# Substitutions in a minibinder against a Vogesella DUF4376 protein

The target is a DUF4376 domain-containing protein from Vogesella sp. EB.

Target sequence: MTRQQFGAARAAKLAELERDCSNAIIAGFASAALGNVHTYPAKDTDQQNLASSVLSSLMPNLPIDWATPFWCADENGNWAMRPHSATQIQQVGIDGKSAIIVAIQCKAVLEATMMAIDLYAPDATERLEAIKWPA

Starting binder: QFSAQLIEMARRLLKQMLKNGISFDEAERIIDSLEDGSDDDEAAEDFFRSFREELKELRKNSR

Structure prediction before any mutation:
């Protein structure tokens, strides 16, 4: 395998890992903000809705019983609009950001693993192809 | 729950590093470098801590 061919294969793997990271981020995340673990959606519009809801929860002079409905699934997989207090929706926001950070670090470790491959090793291509997003 | 997921992810990532000929010492250096390049963030700190814990366990069990 030529150095140019290995470089192209590395670029293709990097693109694969970038797609895997993106998919992991939008797949959704878990939060126990409501007490029990719930699953939250994380597509682009869901992230925007969450950010808006968190921002609204930070406005001054909120009523004591202020709540914002937010779409989530319980432990049985039942989706519903469920009321969240200001503290609860803020915790969902924190948990969502945490999931994004973890995905980014996972990708960084896989990229470092890929870049450590000796391109002159006889099994360099096999090692490269074996790098996968952890499922 | 979050901690258990991080440990399992760290285990799988470390196994891939080892399969690629990365030594335990080299894996630790890679993680140190990634942590030095990251922002102060609780989730990132949790990730790196989980990875180091798993690295310690695999190193111990490899003897």
């Amino acid at each position: 395998m030529t150095r140019q061919q290995f470089g192209a294969a590395r670029a293709a793997k990097l693109a694969e890992l970038e797609r895997d990271c993106s998919n992991a981020i939008i797949a959704g995340f878990a939060s126990a903000a409501l007490g029990n673990v719930h699953t939250y959606p994380a597509k682009d519009t869901d992230q925007q809705n969450l950010a808006s809801s968190v921002l609204s929860s930070l406005m001054p002079n909120l009523p004591i019983d202020w709540a914002t409905p937010f779409w989530c699934a319980d432990e049985n997989g039942n989706w519903a609009m469920r009321p969240h207090s200001a503290t609860q929706i803020q915790q969902v926001g924190i948990d969502g950001k945490s999931a994004i950070i973890v995905a980014i670090q996972c990708k960084a470790v896989l990229e470092a693993t890929m870049m450590a491959i000796d391109l002159y090793a006889p099994d360099a291509t096999e090692r490269l192809e074996a790098i996968k997003w952890p499922a | 729950q979050f901690s258990a997921q991080l440990i399992e992810m760290a285990r799988r990532l470390l196994k891939q590093m080892l399969k690629n000929g990365i030594s335990f010492d080299e894996a630790e250096r890679i993680i140190d470098s990634l942590e030095d390049g990251s922002d102060d963030d609780e989730a990132a700190e949790d990730f790196f801590r989980s990875f180091r814990e798993e690295l310690k366990e695999l190193r111990k069990n490899s003897r």

All structures and binding outcomes here are computed, not measured.

## Alanine in place of Ser38, glutamate in place of Asp39

In a binder loop, Ser38 grazes target Gln105, while Asp39 has no lasting target contact. The variant outperforms the starting design in silico and becomes the incumbent, the design that further substitutions build on. Ala38 still grazes Gln105, Glu39 forms a salt bridge with target Lys97, and binder Asp41 gains contact with target Ile101. Glutamate's longer reach may help, but neither substitution can be credited alone.

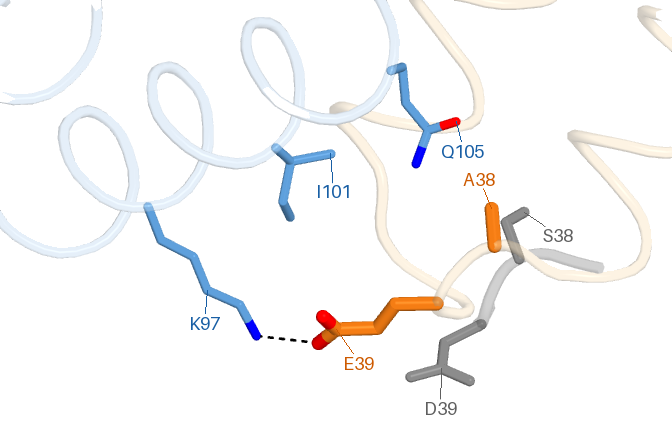
Positions 38 and 39 change to alanine and glutamate, with old side chains gray, new ones orange, and target Lys97, Ile101 and Gln105 blue. Each close-up shows one of several predicted models, with close polar atoms joined by dashes; a bond that most other predictions lack is treated as absent in the text.

## Threonine in place of Gln16, tyrosine in place of Ala43

Gln16, in the binder's first helix, hydrogen-bonds to the backbone of target Lys132; Ala43, in the third, rests against target Ser98 and Ile101. This variant is expected to be a much weaker binder. No reliable complex emerges. Threonine may be too short for the hydrogen bond, or tyrosine too bulky.

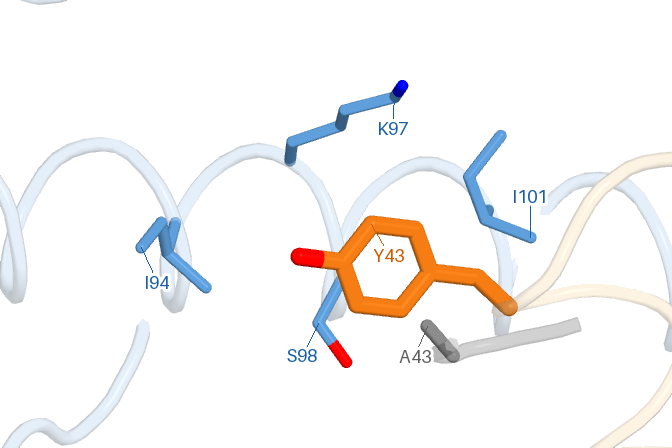
Tyrosine in place of Ala43, near target Ser98 and Ile101.

## Valine in place of Leu34

From the binder's second helix, Leu34 touches target Ala108 and Val109. The variant performs about equally in silico, so the incumbent keeps leucine. Valine retains both partners while contacts elsewhere shift, suggesting that this design can accommodate a smaller aliphatic side chain.

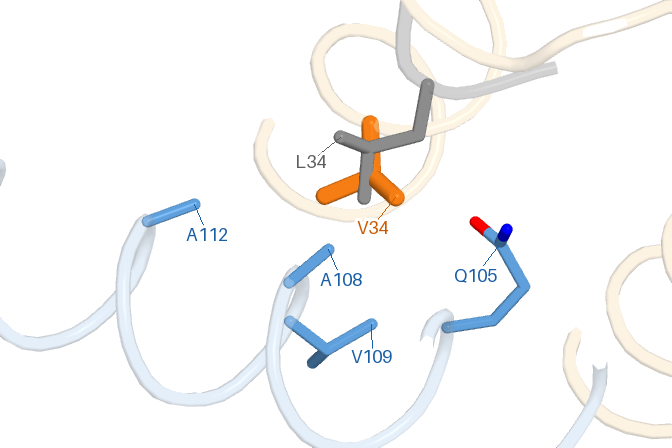
Valine in place of Leu34, near target Ala108 and Val109.

## Valine in place of both Ala44 and Phe47

In the binder's third helix, Ala44 skims target Ile101, and Phe47 covers target Gln105, Cys106 and Val109. The pair underperforms severely in silico and cannot be placed with confidence. Losing the ring probably leaves hydrophobic surface uncovered, though valine at 44, a poorer helix former than alanine, could also contribute.

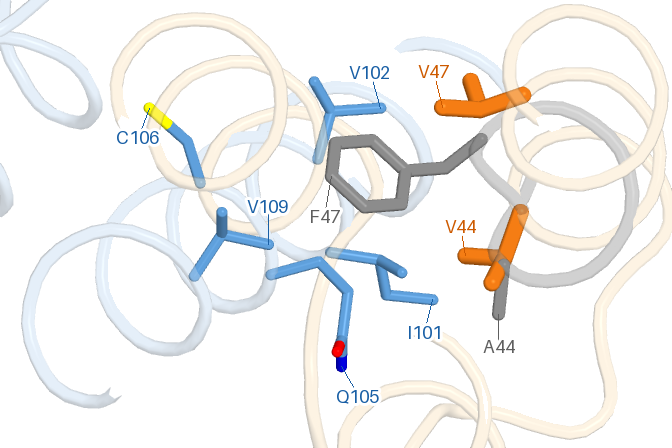
Valines in place of Ala44 and Phe47, overlaid on the incumbent's pose near target Ile101, Gln105 and Val109.

## Tryptophan in place of Leu34

Binder Leu34 meets the small side chains of target Ala108 and Val109. With tryptophan, the design is expected to be a far weaker binder. Its placement is uncertain; the rigid double ring probably needs more room than the target helix allows.

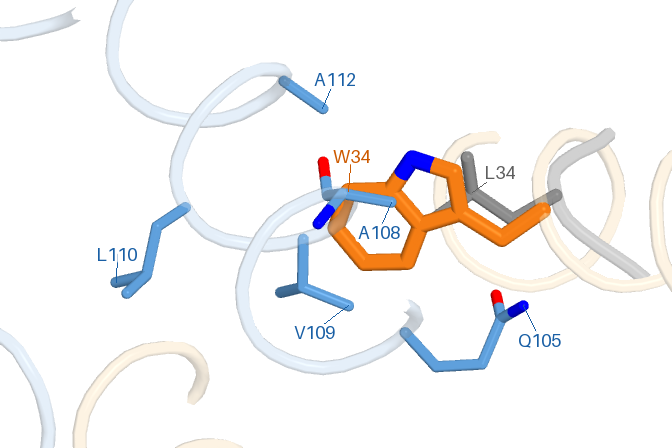
Tryptophan in place of Leu34, overlaid on the incumbent's pose near target Ala108 and Val109.

## Valine in place of both Gln16 and Ala44

Binder Gln16 bonds to the backbone of target Lys132, and Ala44 lightly touches target Ile101. In silico, the variant underperforms by a wide margin. Val16 exchanges the hydrogen bond for contact with target Leu110 and Ile131, and Val44 presses on Ile101, while binder Phe47 loses target Cys106. The missing bond or disturbed packing could be responsible.

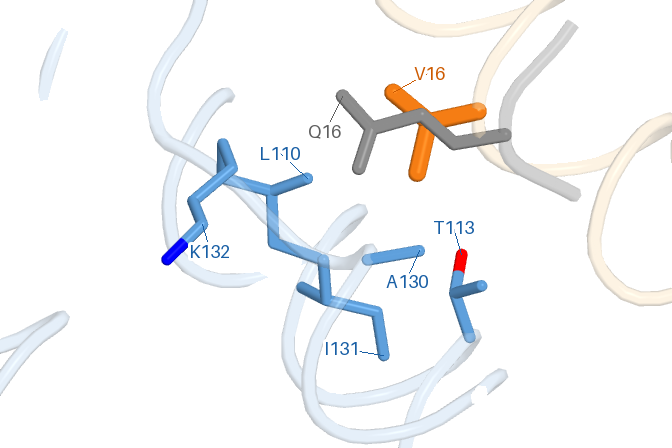
Valine in place of Gln16, near target Leu110, Ile131 and Lys132.

## Glutamine in place of Leu13, phenylalanine in place of Leu34

Leu13, in the binder's first helix, nestles among target Cys106, Val109, Leu110 and Pro134; Leu34 touches target Ala108 and Val109. A much weaker binder is expected, with no dependable bound arrangement. Burying a polar amide among nonpolar residues is usually costly, and the new ring may add crowding.

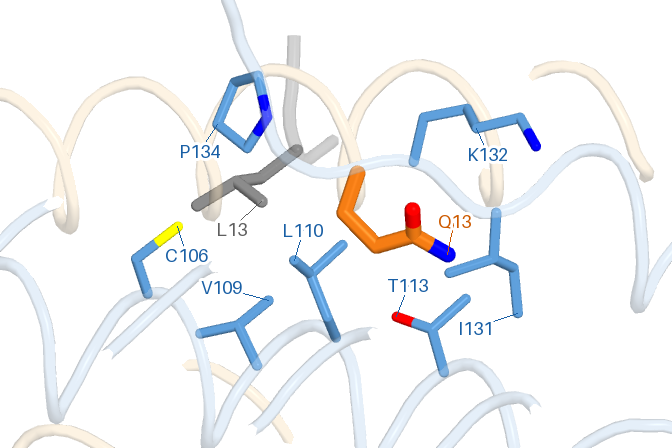
Glutamine in place of Leu13, overlaid on the incumbent's pose near target Cys106, Val109 and Leu110.

## Tyrosine in place of Leu34, methionine in place of Ala43

Binder Leu34 lies against target Ala108 and Val109, and Ala43 against target Ser98 and Ile101. This combination greatly underperforms in silico and yields no convincing complex. Both side chains grow, so either might hold the helices apart.

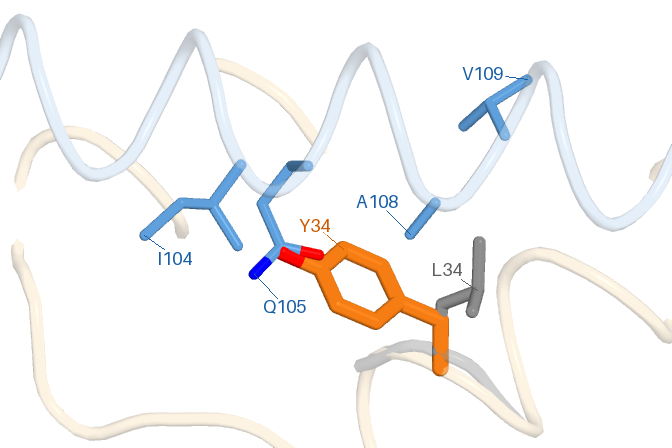
Tyrosine in place of Leu34, overlaid on the incumbent's pose near target Ala108 and Val109.

## Aspartate in place of Ala38

The binder's loop residue Ala38 only brushes target Gln105. The variant is expected to be a far weaker binder, and its position on the target is unresolved. So light a contact does not explain the loss; extra negative charge might disturb this already acidic loop.

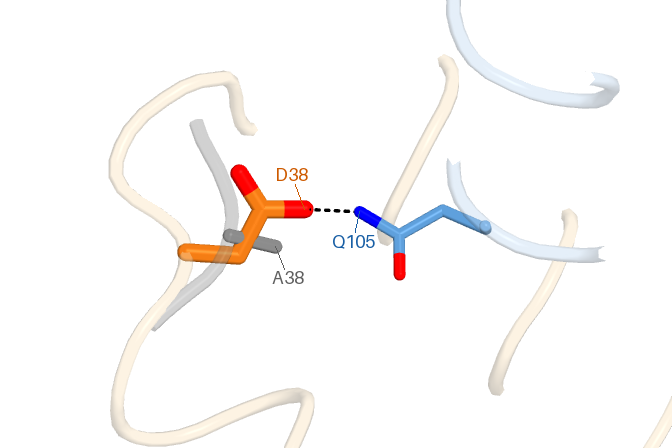
Aspartate in place of Ala38, near target Gln105.

## Alanine in place of Asn20

Late in the binder's first helix, Asn20 contacts target Thr113, Ile117 and Arg127. Alanine outperforms it in silico and is carried forward in the new incumbent. Ala20 gives up that packing, and its backbone hydrogen-bonds to Arg127. The starting design also had this bond, so the benefit may come from alanine's smaller size or greater preference for helices.

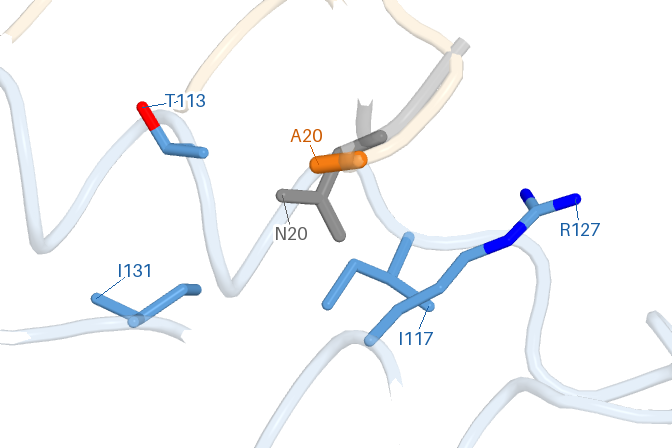
Alanine in place of Asn20, near target Thr113, Ile117 and Arg127.

## Valine in place of Leu34, alongside Ala20

Binder Leu34 still touches target Ala108 and Val109. On this incumbent, valine underperforms in silico. It keeps both partners, and binder Ile30 gains target Ala112, so the contacts do not explain the drop. Tolerance for the shorter side chain apparently depends on the rest of the binder.

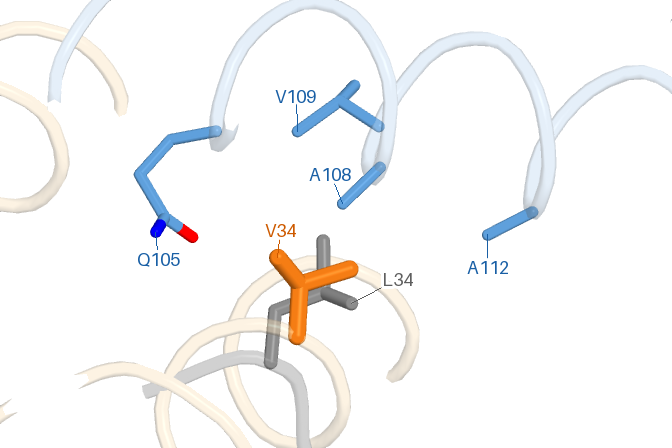
Valine in place of Leu34, near target Ala108, Val109 and Ala112.

## Threonine in place of Leu13, aspartate in place of Ala43

Binder Leu13 contacts target Cys106, Val109, Leu110 and Pro134, while Ala43 meets target Ser98 and Ile101. The result is expected to be a weaker binder. Thr13 loses Pro134. Asp43 hydrogen-bonds to Ser98 and forms a salt bridge with target Lys97, but binder Glu39 loses its own. The new polar contacts may not repay poorer hydrophobic packing.

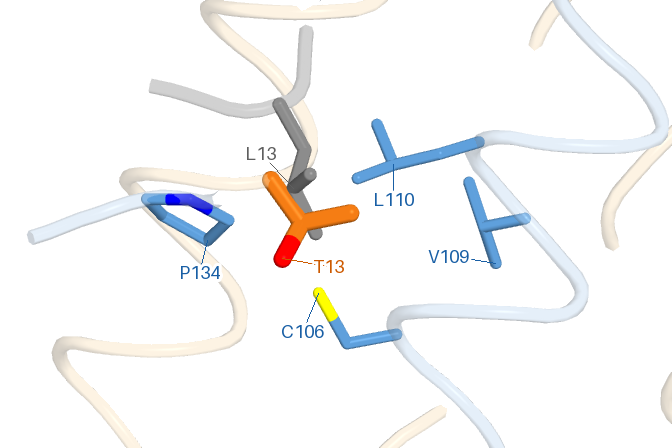
Threonine in place of Leu13, near target Cys106, Val109, Leu110 and Pro134.

## Methionine in place of Phe48

Phe48, in the binder's third helix, leans on target Gln105. Methionine underperforms heavily in silico. It still reaches Gln105, but contacts rearrange elsewhere: binder Phe2 loses target Val102, for example, and binder Ala43 loses target Ile101. The ring may therefore brace the binder's helices.

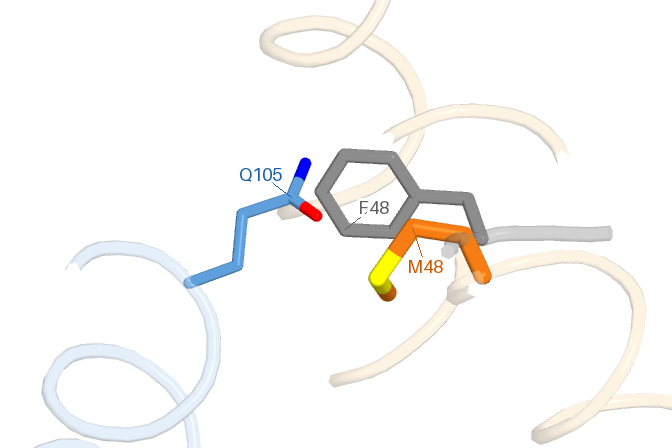
Methionine in place of Phe48, near target Gln105.

## Arginine in place of Lys19

Lys19, in the binder's first helix, makes glancing contact with target Arg127. Predicted binding is essentially unchanged, and lysine stays. Arg19 reaches target Ala130, but this peripheral contact, with the charge conserved, seems to add little.

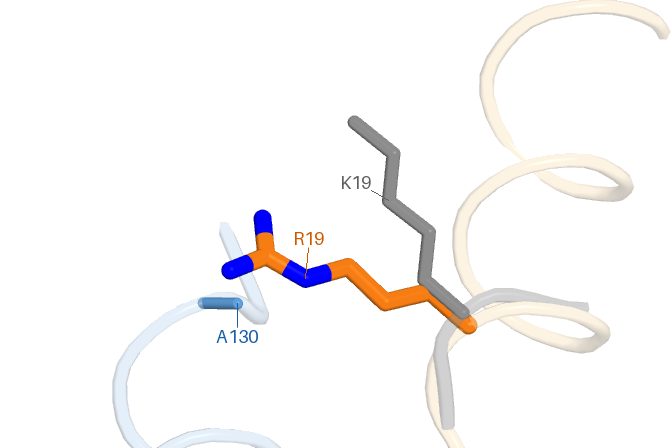
Arginine in place of Lys19, near target Ala130.

## Methionine in place of Leu13, leucine in place of Ala44

Binder Leu13 sits among target Cys106, Val109, Leu110 and Pro134; Ala44 scarcely reaches target Ile101. Together, the substitutions are expected to give a much weaker binder. Met13 keeps leucine's partners. Leu44 contacts target Ile101, Val102 and Gln105, while binder Phe2, Leu6 and Met9 all lose Val102. Bulk at 44 may displace the first helix, although methionine's effect cannot be separated.

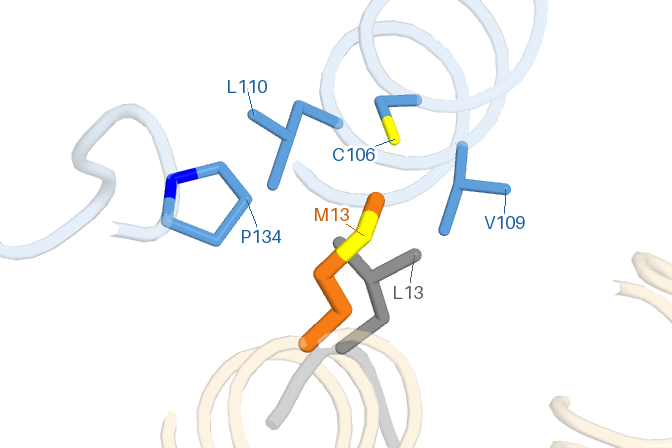
Methionine in place of Leu13, near target Cys106, Val109, Leu110 and Pro134.

## Tyrosine in place of Glu39

From the binder's loop, Glu39 forms a salt bridge with target Lys97. The variant roughly matches the incumbent in silico and is not adopted. Tyr39 finds no stable target partner, suggesting that the bridge is dispensable, perhaps because binder Asp41 also pairs with Lys97.

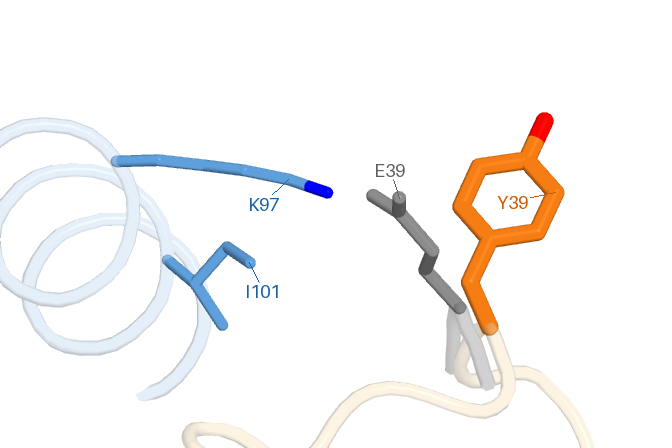
Tyrosine in place of Glu39, near target Lys97 and Ile101.

## Glutamate in place of Ala43

Binder Ala43 sets its methyl group against target Ser98 and Ile101. Glutamate underperforms in silico. It keeps those partners and pairs with target Lys97, but binder Glu39 loses that bridge, Asp41 loses target Ile101, and Phe47 loses target Cys106. The larger, charged side chain probably competes for the lysine and unsettles nearby packing.

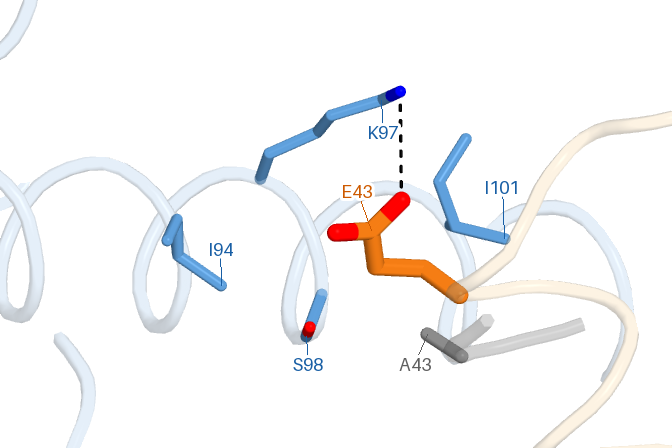
Glutamate in place of Ala43, near target Lys97, Ser98 and Ile101.

## Histidine in place of Phe47

Binder Phe47 spans target Gln105, Cys106 and Val109. The histidine variant is expected to be a far weaker binder, and no trustworthy complex is predicted. Histidine is aromatic but smaller and more polar, so this patch probably needs a large hydrophobic side chain.

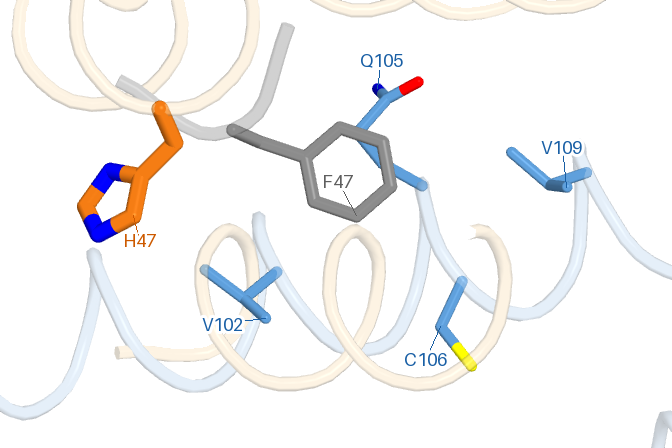
Histidine in place of Phe47, overlaid on the incumbent's pose near target Gln105, Cys106 and Val109.

## The final design and what the predictions favor

The best design carries alanine in place of Asn20, alanine in place of Ser38 and glutamate in place of Asp39. It is expected to be a much stronger binder than the starting design.

Final binder: QFSAQLIEMARRLLKQMLKAGISFDEAERIIDSLEDGAEDDEAAEDFFRSFREELKELRKNSR

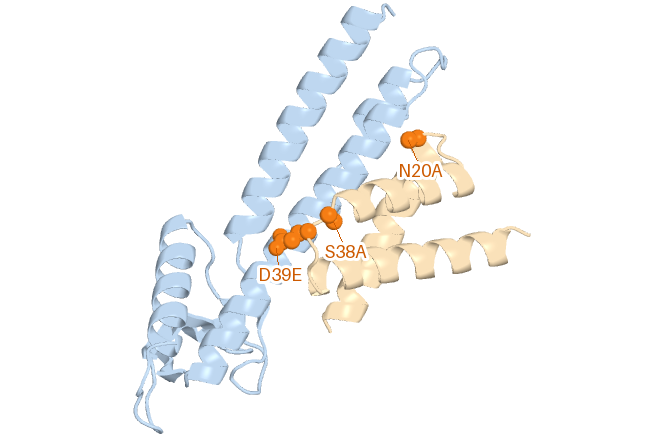
The final complex, with the target pale blue, the binder pale orange and the substituted side chains as orange spheres.

The predictions favor close hydrophobic packing around target Cys106 and Val109, supplied by binder Leu13, Leu34 and Phe47, with Phe48 beside target Gln105. Positions 47 and 48 prefer phenylalanine to the alternatives tried, and 34 prefers a medium aliphatic side chain. A nonpolar residue at 13, hydrogen-bonding glutamine at 16 and small alanine at 44 also look worth keeping, though these were changed only in pairs.

At the edges, the predictions favor alanine at binder positions 20 and 43, and every incumbent has an acidic loop residue paired with target Lys97, although position 39 need not supply it. They disfavor aromatic rings at 34, aspartate at 38, and bulky or acidic residues at 43, where even a new salt bridge comes with weaker predicted binding.